Binding a bacterial anti-sigma factor antagonist

How does a small protein cover a greasy patch that has charges around its rim? The site on this bacterial anti-sigma factor antagonist offers leucine, valine and methionine side chains, bordered by lysines, arginines and an aspartate. Burying the nonpolar surface is generally favorable, but any polar group stripped of water along the way needs a new partner.

The target sequence: MYIEKKNIGDVLIETINLHRATLREAEEFKQQLTEDIELGNRKIILDLSACEFIDSTFLGALVVSLKKVTNLGGDLRLVGFQPAVKSMFELTRMHRVFENFGSVEEAVNSFGN

The starting minibinder, 77 residues long: DESMEELGFIAVFSYLYRHMPDVDFENIKIQAAEKGDYVYLRVIDDDKTYYFEWDIKTDDAAPNEEGEKVVKAAYGN

The two are predicted to dock like this:
């Protein structure tokens, strides 16, 4: 499974073990996040440090999931942008949509844990 | 590799999230067509249709009805 999950307190960390996160994975990933939110997870971190590339379909799944969790008072925060992904977020103003961090520890602390 | 059309697609998602939060993100369709230095985009939300333009220099997607012809040429009416 390309998604690894662990908890630190009430924070759910999901690590995406893919070099390329694309439309092939987007629907399954969106379904997984939806199920996690339905189970009551509200503080979610996505670790993207393995991802060299993210396409628009996968990113769309992230936006849909962000809206779902923020409507319930939570948040989805990102970790580990590789240079190409960071550039894409900045060029498209996605850095104003998601909070991102250099490490999982920083992202967990951002939730106040 | 990110194409200009793919970057425009992402920029419109960013714009919609920040400025039009009532859009049904799960069910919208976004169609992108590059012409010259711009990406023109059509967003279809149920029976509502919106048109945008984007390039790297403008830093954000912007509503623009003039791109309707470009998108229709690529995708039909």

Every structure and outcome here is a computed prediction, with no affinity measurement behind it. Each mutant carries one or more swaps in the binder and is compared with the parent, meaning the best design so far.

1. Binder D1 lies in a loop at the start of the chain and only grazes target F53. What does D1M do? Prediction: computed binding goes down sharply, and the mutant cannot be placed on the target with confidence. The swap trades a negative charge for a nonpolar chain, but so faint a contact does not explain so large an effect.

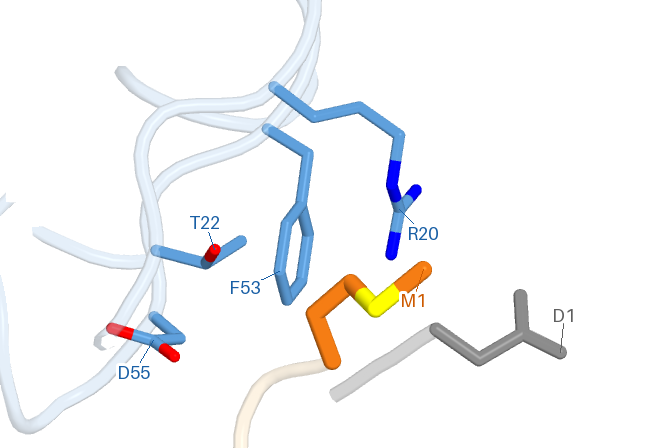
D1M laid onto the parent's pose, with the old side chain in gray, the new one in orange, and target R20, T22, F53 and D55 in blue. Here and below, any dashes link polar atoms that lie close in one sampled model; some don't hold up in repeat predictions, and the text doesn't count them.

2. S14, on the binder's first helix, hydrogen-bonds to the backbone of target T92 and R93 and rests against M94. How does S14V fare? Prediction: the predicted affinity is far lower, and no reliable complex emerges. Valine has no hydroxyl to make those bonds, which this parent may depend on, and its branched shape is a modest fit for helices.

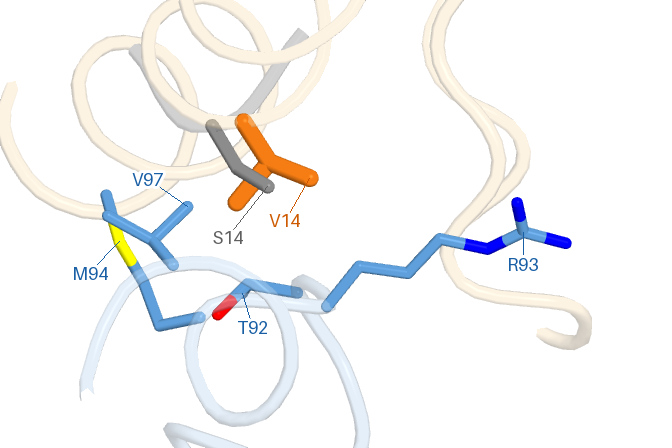
S14V laid onto the parent's pose, beside target T92, R93, M94 and V97.

3. On the same helix, binder L7 leans on target T92. What follows from L7F? Prediction: computed binding goes down steeply. The mutant's position is too uncertain for new contacts to be read. Both side chains are hydrophobic, so shape is the likelier problem: a rigid ring may not fit where leucine does.

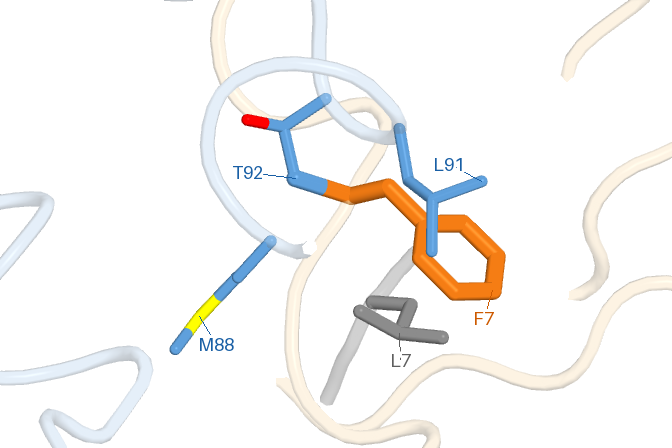
L7F with target M88, L91 and T92.

4. Return to binder S14 and its hydrogen bonds to the backbone of target T92 and R93. What happens with S14A? Prediction: the mutant has a much lower predicted affinity, again without a dependable pose. Alanine is too small to crowd anything, which suggests that this particular parent relies on the hydroxyl. The starting design remains the parent.

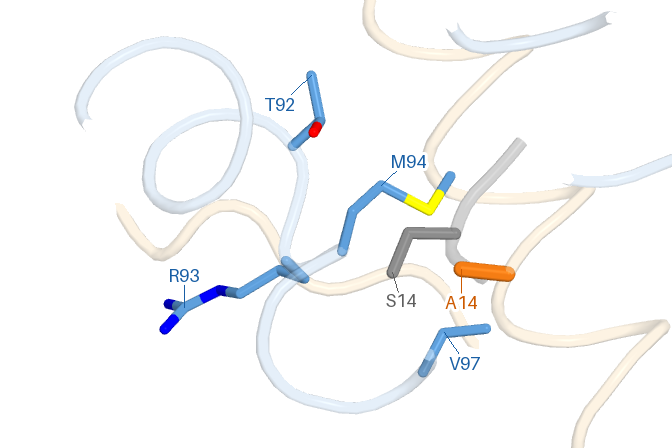
S14A with target T92, R93, M94 and V97.

5. Binder E2, in the opening loop, lies against target F53. What do we expect of E2Y? Prediction: computed binding goes up by a wide margin, and this mutant becomes the parent. Y2 keeps the contact with target F53, adds I54, A84 and M88, and hydrogen-bonds to the I54 backbone. Tyrosine probably suits this corner because it covers nonpolar surface while still offering a polar group, whereas glutamate's charge is costly to bury.

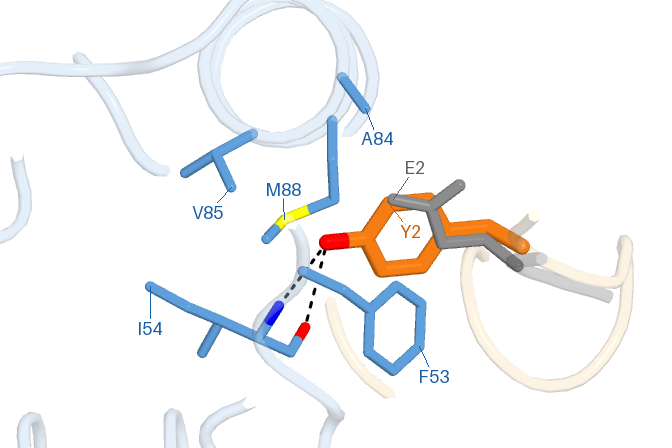
E2Y among target F53, I54, A84, V85 and M88.

6. A11, on the binder's first helix, sets its methyl group against target T92. Where does A11L take us? Prediction: to a far lower predicted affinity. L11 reaches target R93 as well as T92, but binder S14 loses its hydrogen bond to the R93 backbone, and contacts shift as far away as target V63 and K67. The extra bulk may push the helix out of its seat.

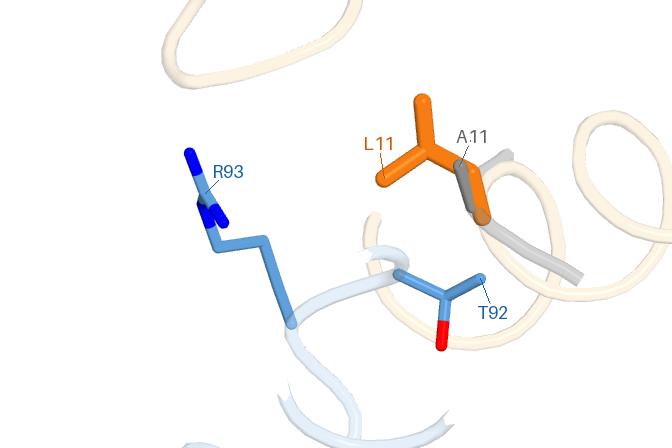
A11L beside target T92 and R93.

7. Binder S14 bonds to the target backbone, while R18, a helical turn along, touches target R93 and V97 and sits near the like charge of R96. What do S14Q and R18W do together? Prediction: computed binding goes down. Q14 meets target R93 and V97 without serine's hydrogen bonds, W18 lies on R96 and V97, and binder F13 and Y17 both leave target V63. Added bulk may outweigh any relief of charge repulsion, though neither swap can be blamed alone.

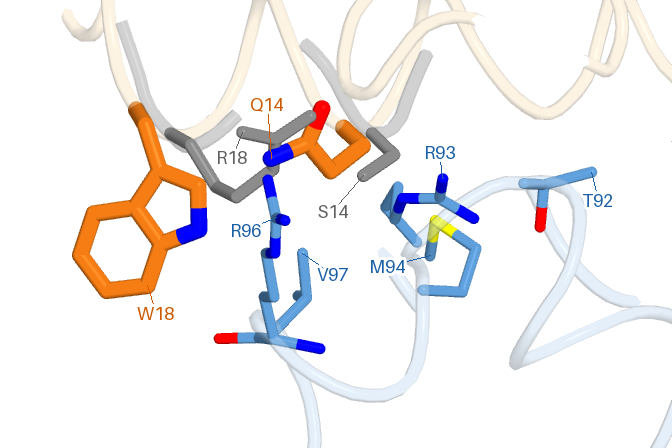
S14Q and R18W with target T92, R93, M94, R96 and V97.

8. D59, on the binder's fourth strand, makes only glancing contact with target R93. Does D59H change anything? Prediction: the predicted affinity is higher, and the swap joins E2Y in the parent. H59 settles against target L91, while binder I56 gives up its contact with that leucine. A histidine ring is plausibly a better neighbor for a nonpolar side chain than a carboxylate is.

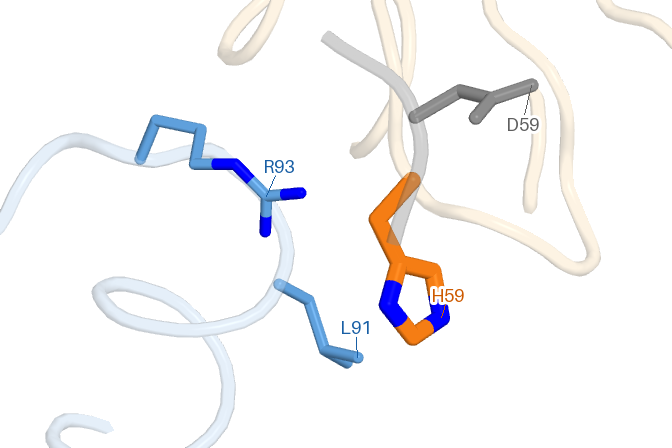
D59H near target L91 and R93.

9. Binder F9, on the first helix, touches target S56. How does F9K compare? Prediction: computed binding holds about level, and the parent stays. K9 still meets S56, with some reshuffling of contacts elsewhere. Lysine's methylene chain can presumably supply this contact while its charge stays in water.

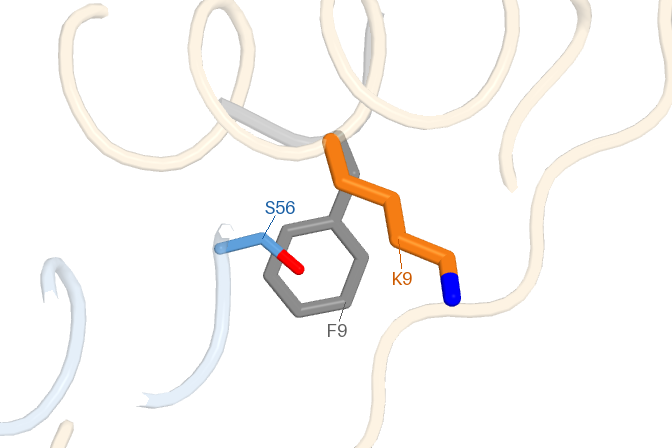
F9K beside target S56.

10. Binder D1 brushes target F53, and E26, in the loop after the first helix, forms salt bridges with target K30 and K68 while touching V64. What comes of D1F with E26M? Prediction: the pair gives a lower predicted affinity. F1 hardly reaches F53, and M26 keeps V64 but forms neither salt bridge. Lost charge pairing is a reasonable explanation, although the swap at position 1 may contribute.

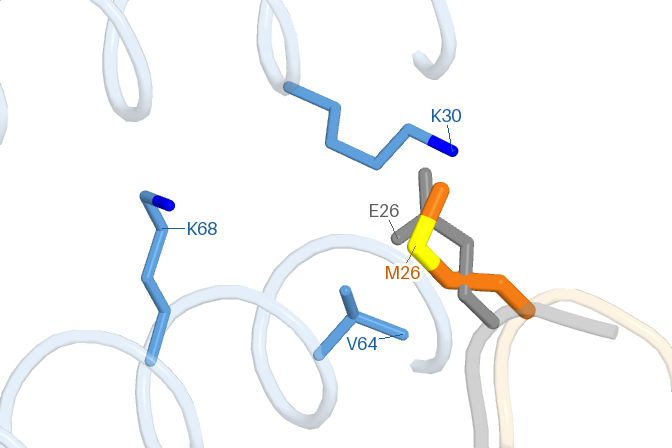
E26M with target K30, V64 and K68.

11. Take binder F9 again, resting on target S56. What about F9Y? Prediction: there is little change in predicted affinity, and the swap is not kept. Y9 makes the same contact, and its hydroxyl gains no partner on the target. Together with the lysine result, this suggests a permissive position.

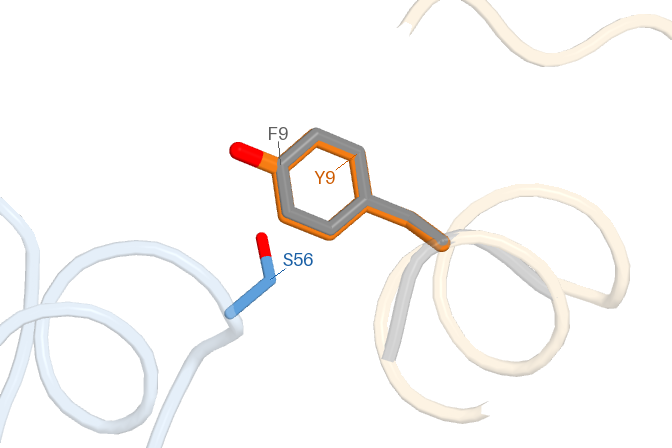
F9Y beside target S56.

12. Y17, on the binder's first helix, spans target V63, L66, K67 and V97, while binder E26 pairs with target K30 and K68. What is the effect of Y17T plus E26I? Prediction: computed binding goes down a long way. T17 reaches only V63 and V97, and I26 touches target V64 with no salt bridges. Farther off, binder E6 loses a hydrogen bond to target S56. Reduced packing and lost charge pairing probably both matter, but their shares cannot be separated.

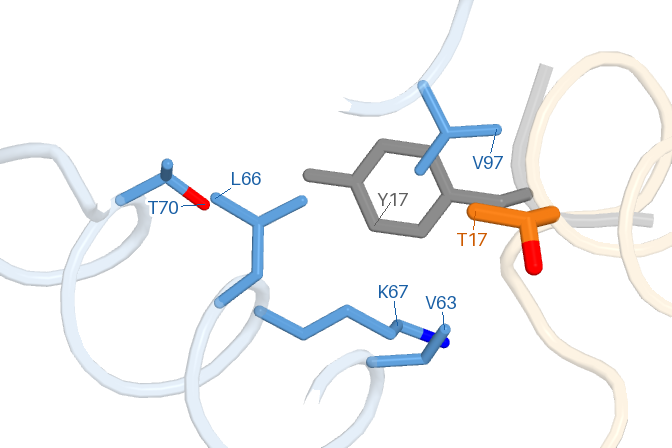
Y17T with target V63, L66, K67, T70 and V97.

13. Binder E6, early in the first helix, hydrogen-bonds to target S56 and sits close to the negative charge of target D55. Which way does E6F go? Prediction: the predicted affinity is lower. F6 contacts target D55, S56 and M88, but the hydrogen bonds vanish, binder I10 loses target M88, and binder Y2 no longer packs against target I54. Glutamate's bonds seem to be worth more than its repulsion costs, and the ring may also displace its neighbors.

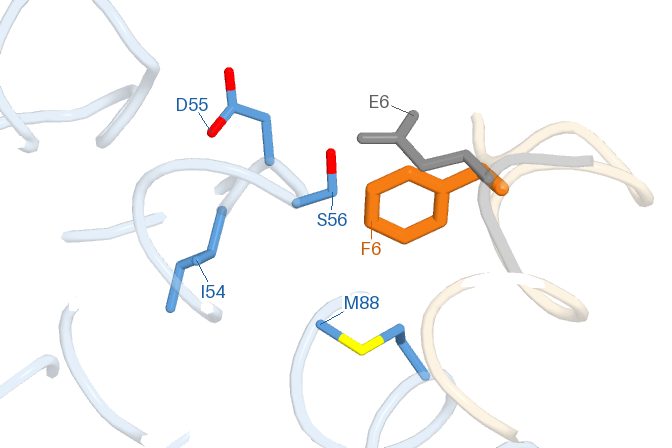
E6F with target I54, D55, S56 and M88.

14. Binder D1 skims target F53, and F13, in the middle of the first helix, covers target G60 and V63. How do D1S and F13L fare together? Prediction: computed binding goes up, and both swaps pass into the parent. S1 remains at the fringe of F53. L13 keeps V63 and trades G60 for target M94, while binder F25 also comes against V63. Leucine may nest better among these nonpolar side chains, but neither swap is tested alone.

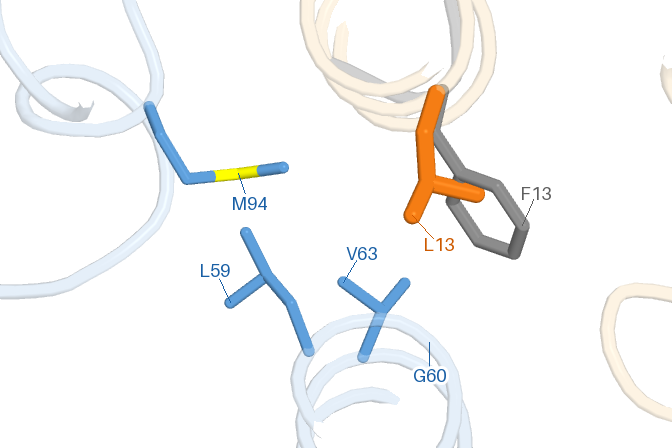
F13L with target L59, G60, V63 and M94.

15. I10, on the binder's first helix, sits among target S56, L59, M88 and T92. What does I10V bring? Prediction: about the same predicted affinity, so the parent keeps isoleucine. V10 holds the same partners, and binder Y17 gains a hydrogen bond to target T70. The slightly smaller branched side chain apparently fills this space well enough.

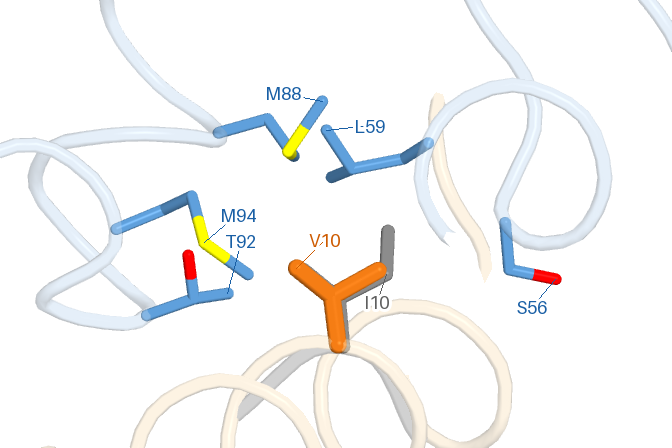
I10V among target S56, L59, M88, T92 and M94.

16. W54, on the binder's third strand, is just within reach of target L91. What happens with W54F? Prediction: computed binding hardly moves, and the parent is unchanged. F54 now rests on L91, and binder L7 shifts onto that leucine too, leaving target M88 and T92. The gains and losses may simply cancel.

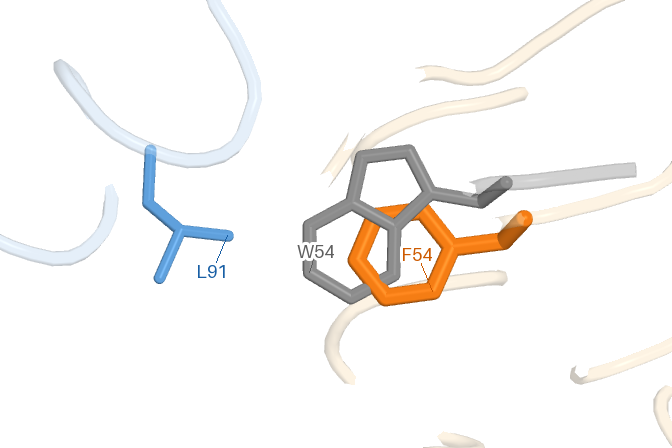
W54F beside target L91.

17. Binder F9 still touches target S56, in a parent that now carries S1 and L13. What does F9K do here? Prediction: the predicted affinity is essentially unchanged, and F9 stays. K9 keeps the S56 contact. Among the shifts elsewhere, binder L13 gains target L59 and binder Y17 loses target K67. An aromatic ring appears unnecessary at position 9 in either parent.

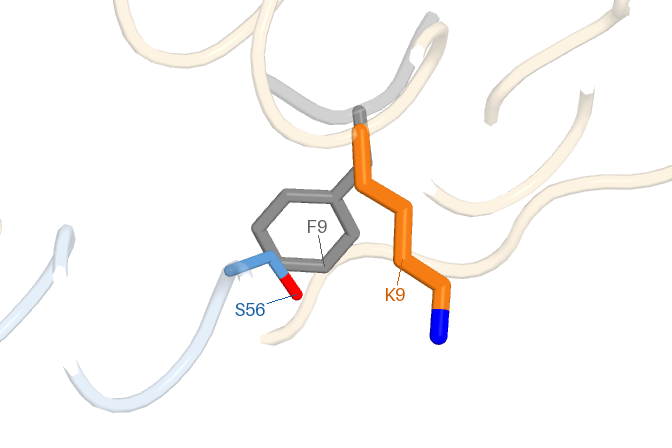
F9K with target S56.

18. Binder S14 still bonds to the backbone of target T92 and R93 and touches M94. How does S14A fare in the present parent? Prediction: computed binding stays about where it is, and serine is retained. A14 keeps only the M94 contact. The same swap is very costly in the starting design, so the swaps adopted since then probably make the interface less dependent on these hydrogen bonds. The value of a contact can depend on the rest of the design.

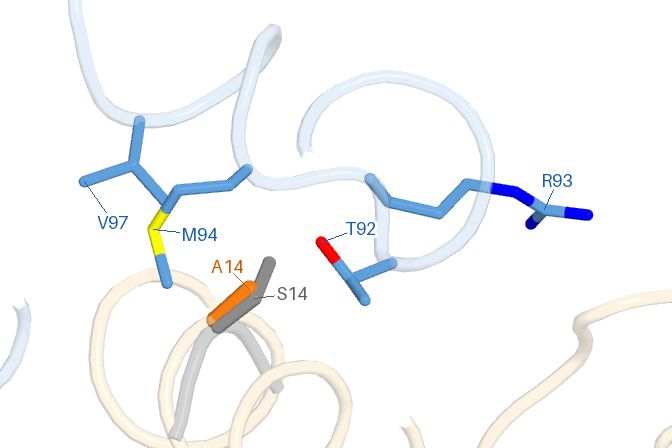
S14A beside target T92, R93, M94 and V97.

The best design overall is mutant 14, which carries D1S, E2Y, F13L and D59H. Its predicted affinity is far higher than that of the starting design, and its interface is modelled with confidence.

Its sequence: SYSMEELGFIAVLSYLYRHMPDVDFENIKIQAAEKGDYVYLRVIDDDKTYYFEWDIKTHDAAPNEEGEKVVKAAYGN

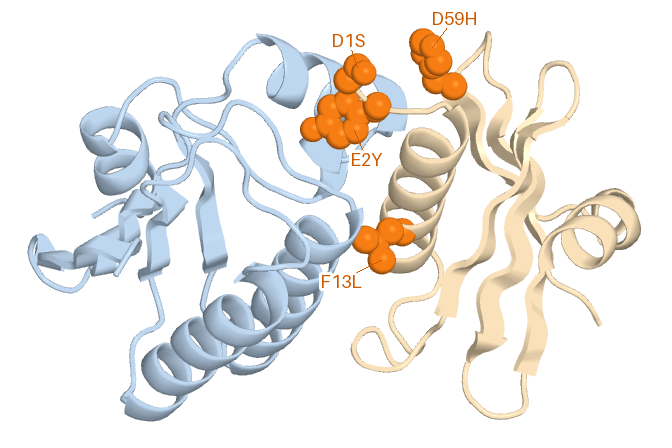
The whole final complex, with the target in pale blue, the binder in pale orange, and the side chains that differ from the start as orange spheres.

So what does this target want from a binder? The predictions favor a helix that lays modestly sized nonpolar side chains across target L59, V63, M88, T92 and M94. On the binder, that means leucine at 7, isoleucine or valine at 10, alanine at 11 and leucine at 13, the last supported only in company with D1S. Rings flank this core. Binder Y2, by target F53, I54 and M88, gives the clearest computed gain, H59 covers target L91, and Y17 spreads from target V63 to V97.

Around the rim, the predictions favor polar partners: binder E6 for target S56 and, on the evidence of paired swaps, E26 for target K30. Binder D60 also pairs with target R93, though its contribution is untested. Serine is the safest choice at binder position 14, with alanine tolerated in the best design, and position 9 accepts phenylalanine, tyrosine or lysine. The predictions argue against extra bulk at 7 and 11, enlarging 14 and 18 together, a large nonpolar residue at 1, and trading the rim's hydrogen bonds and salt bridges for hydrophobic contact.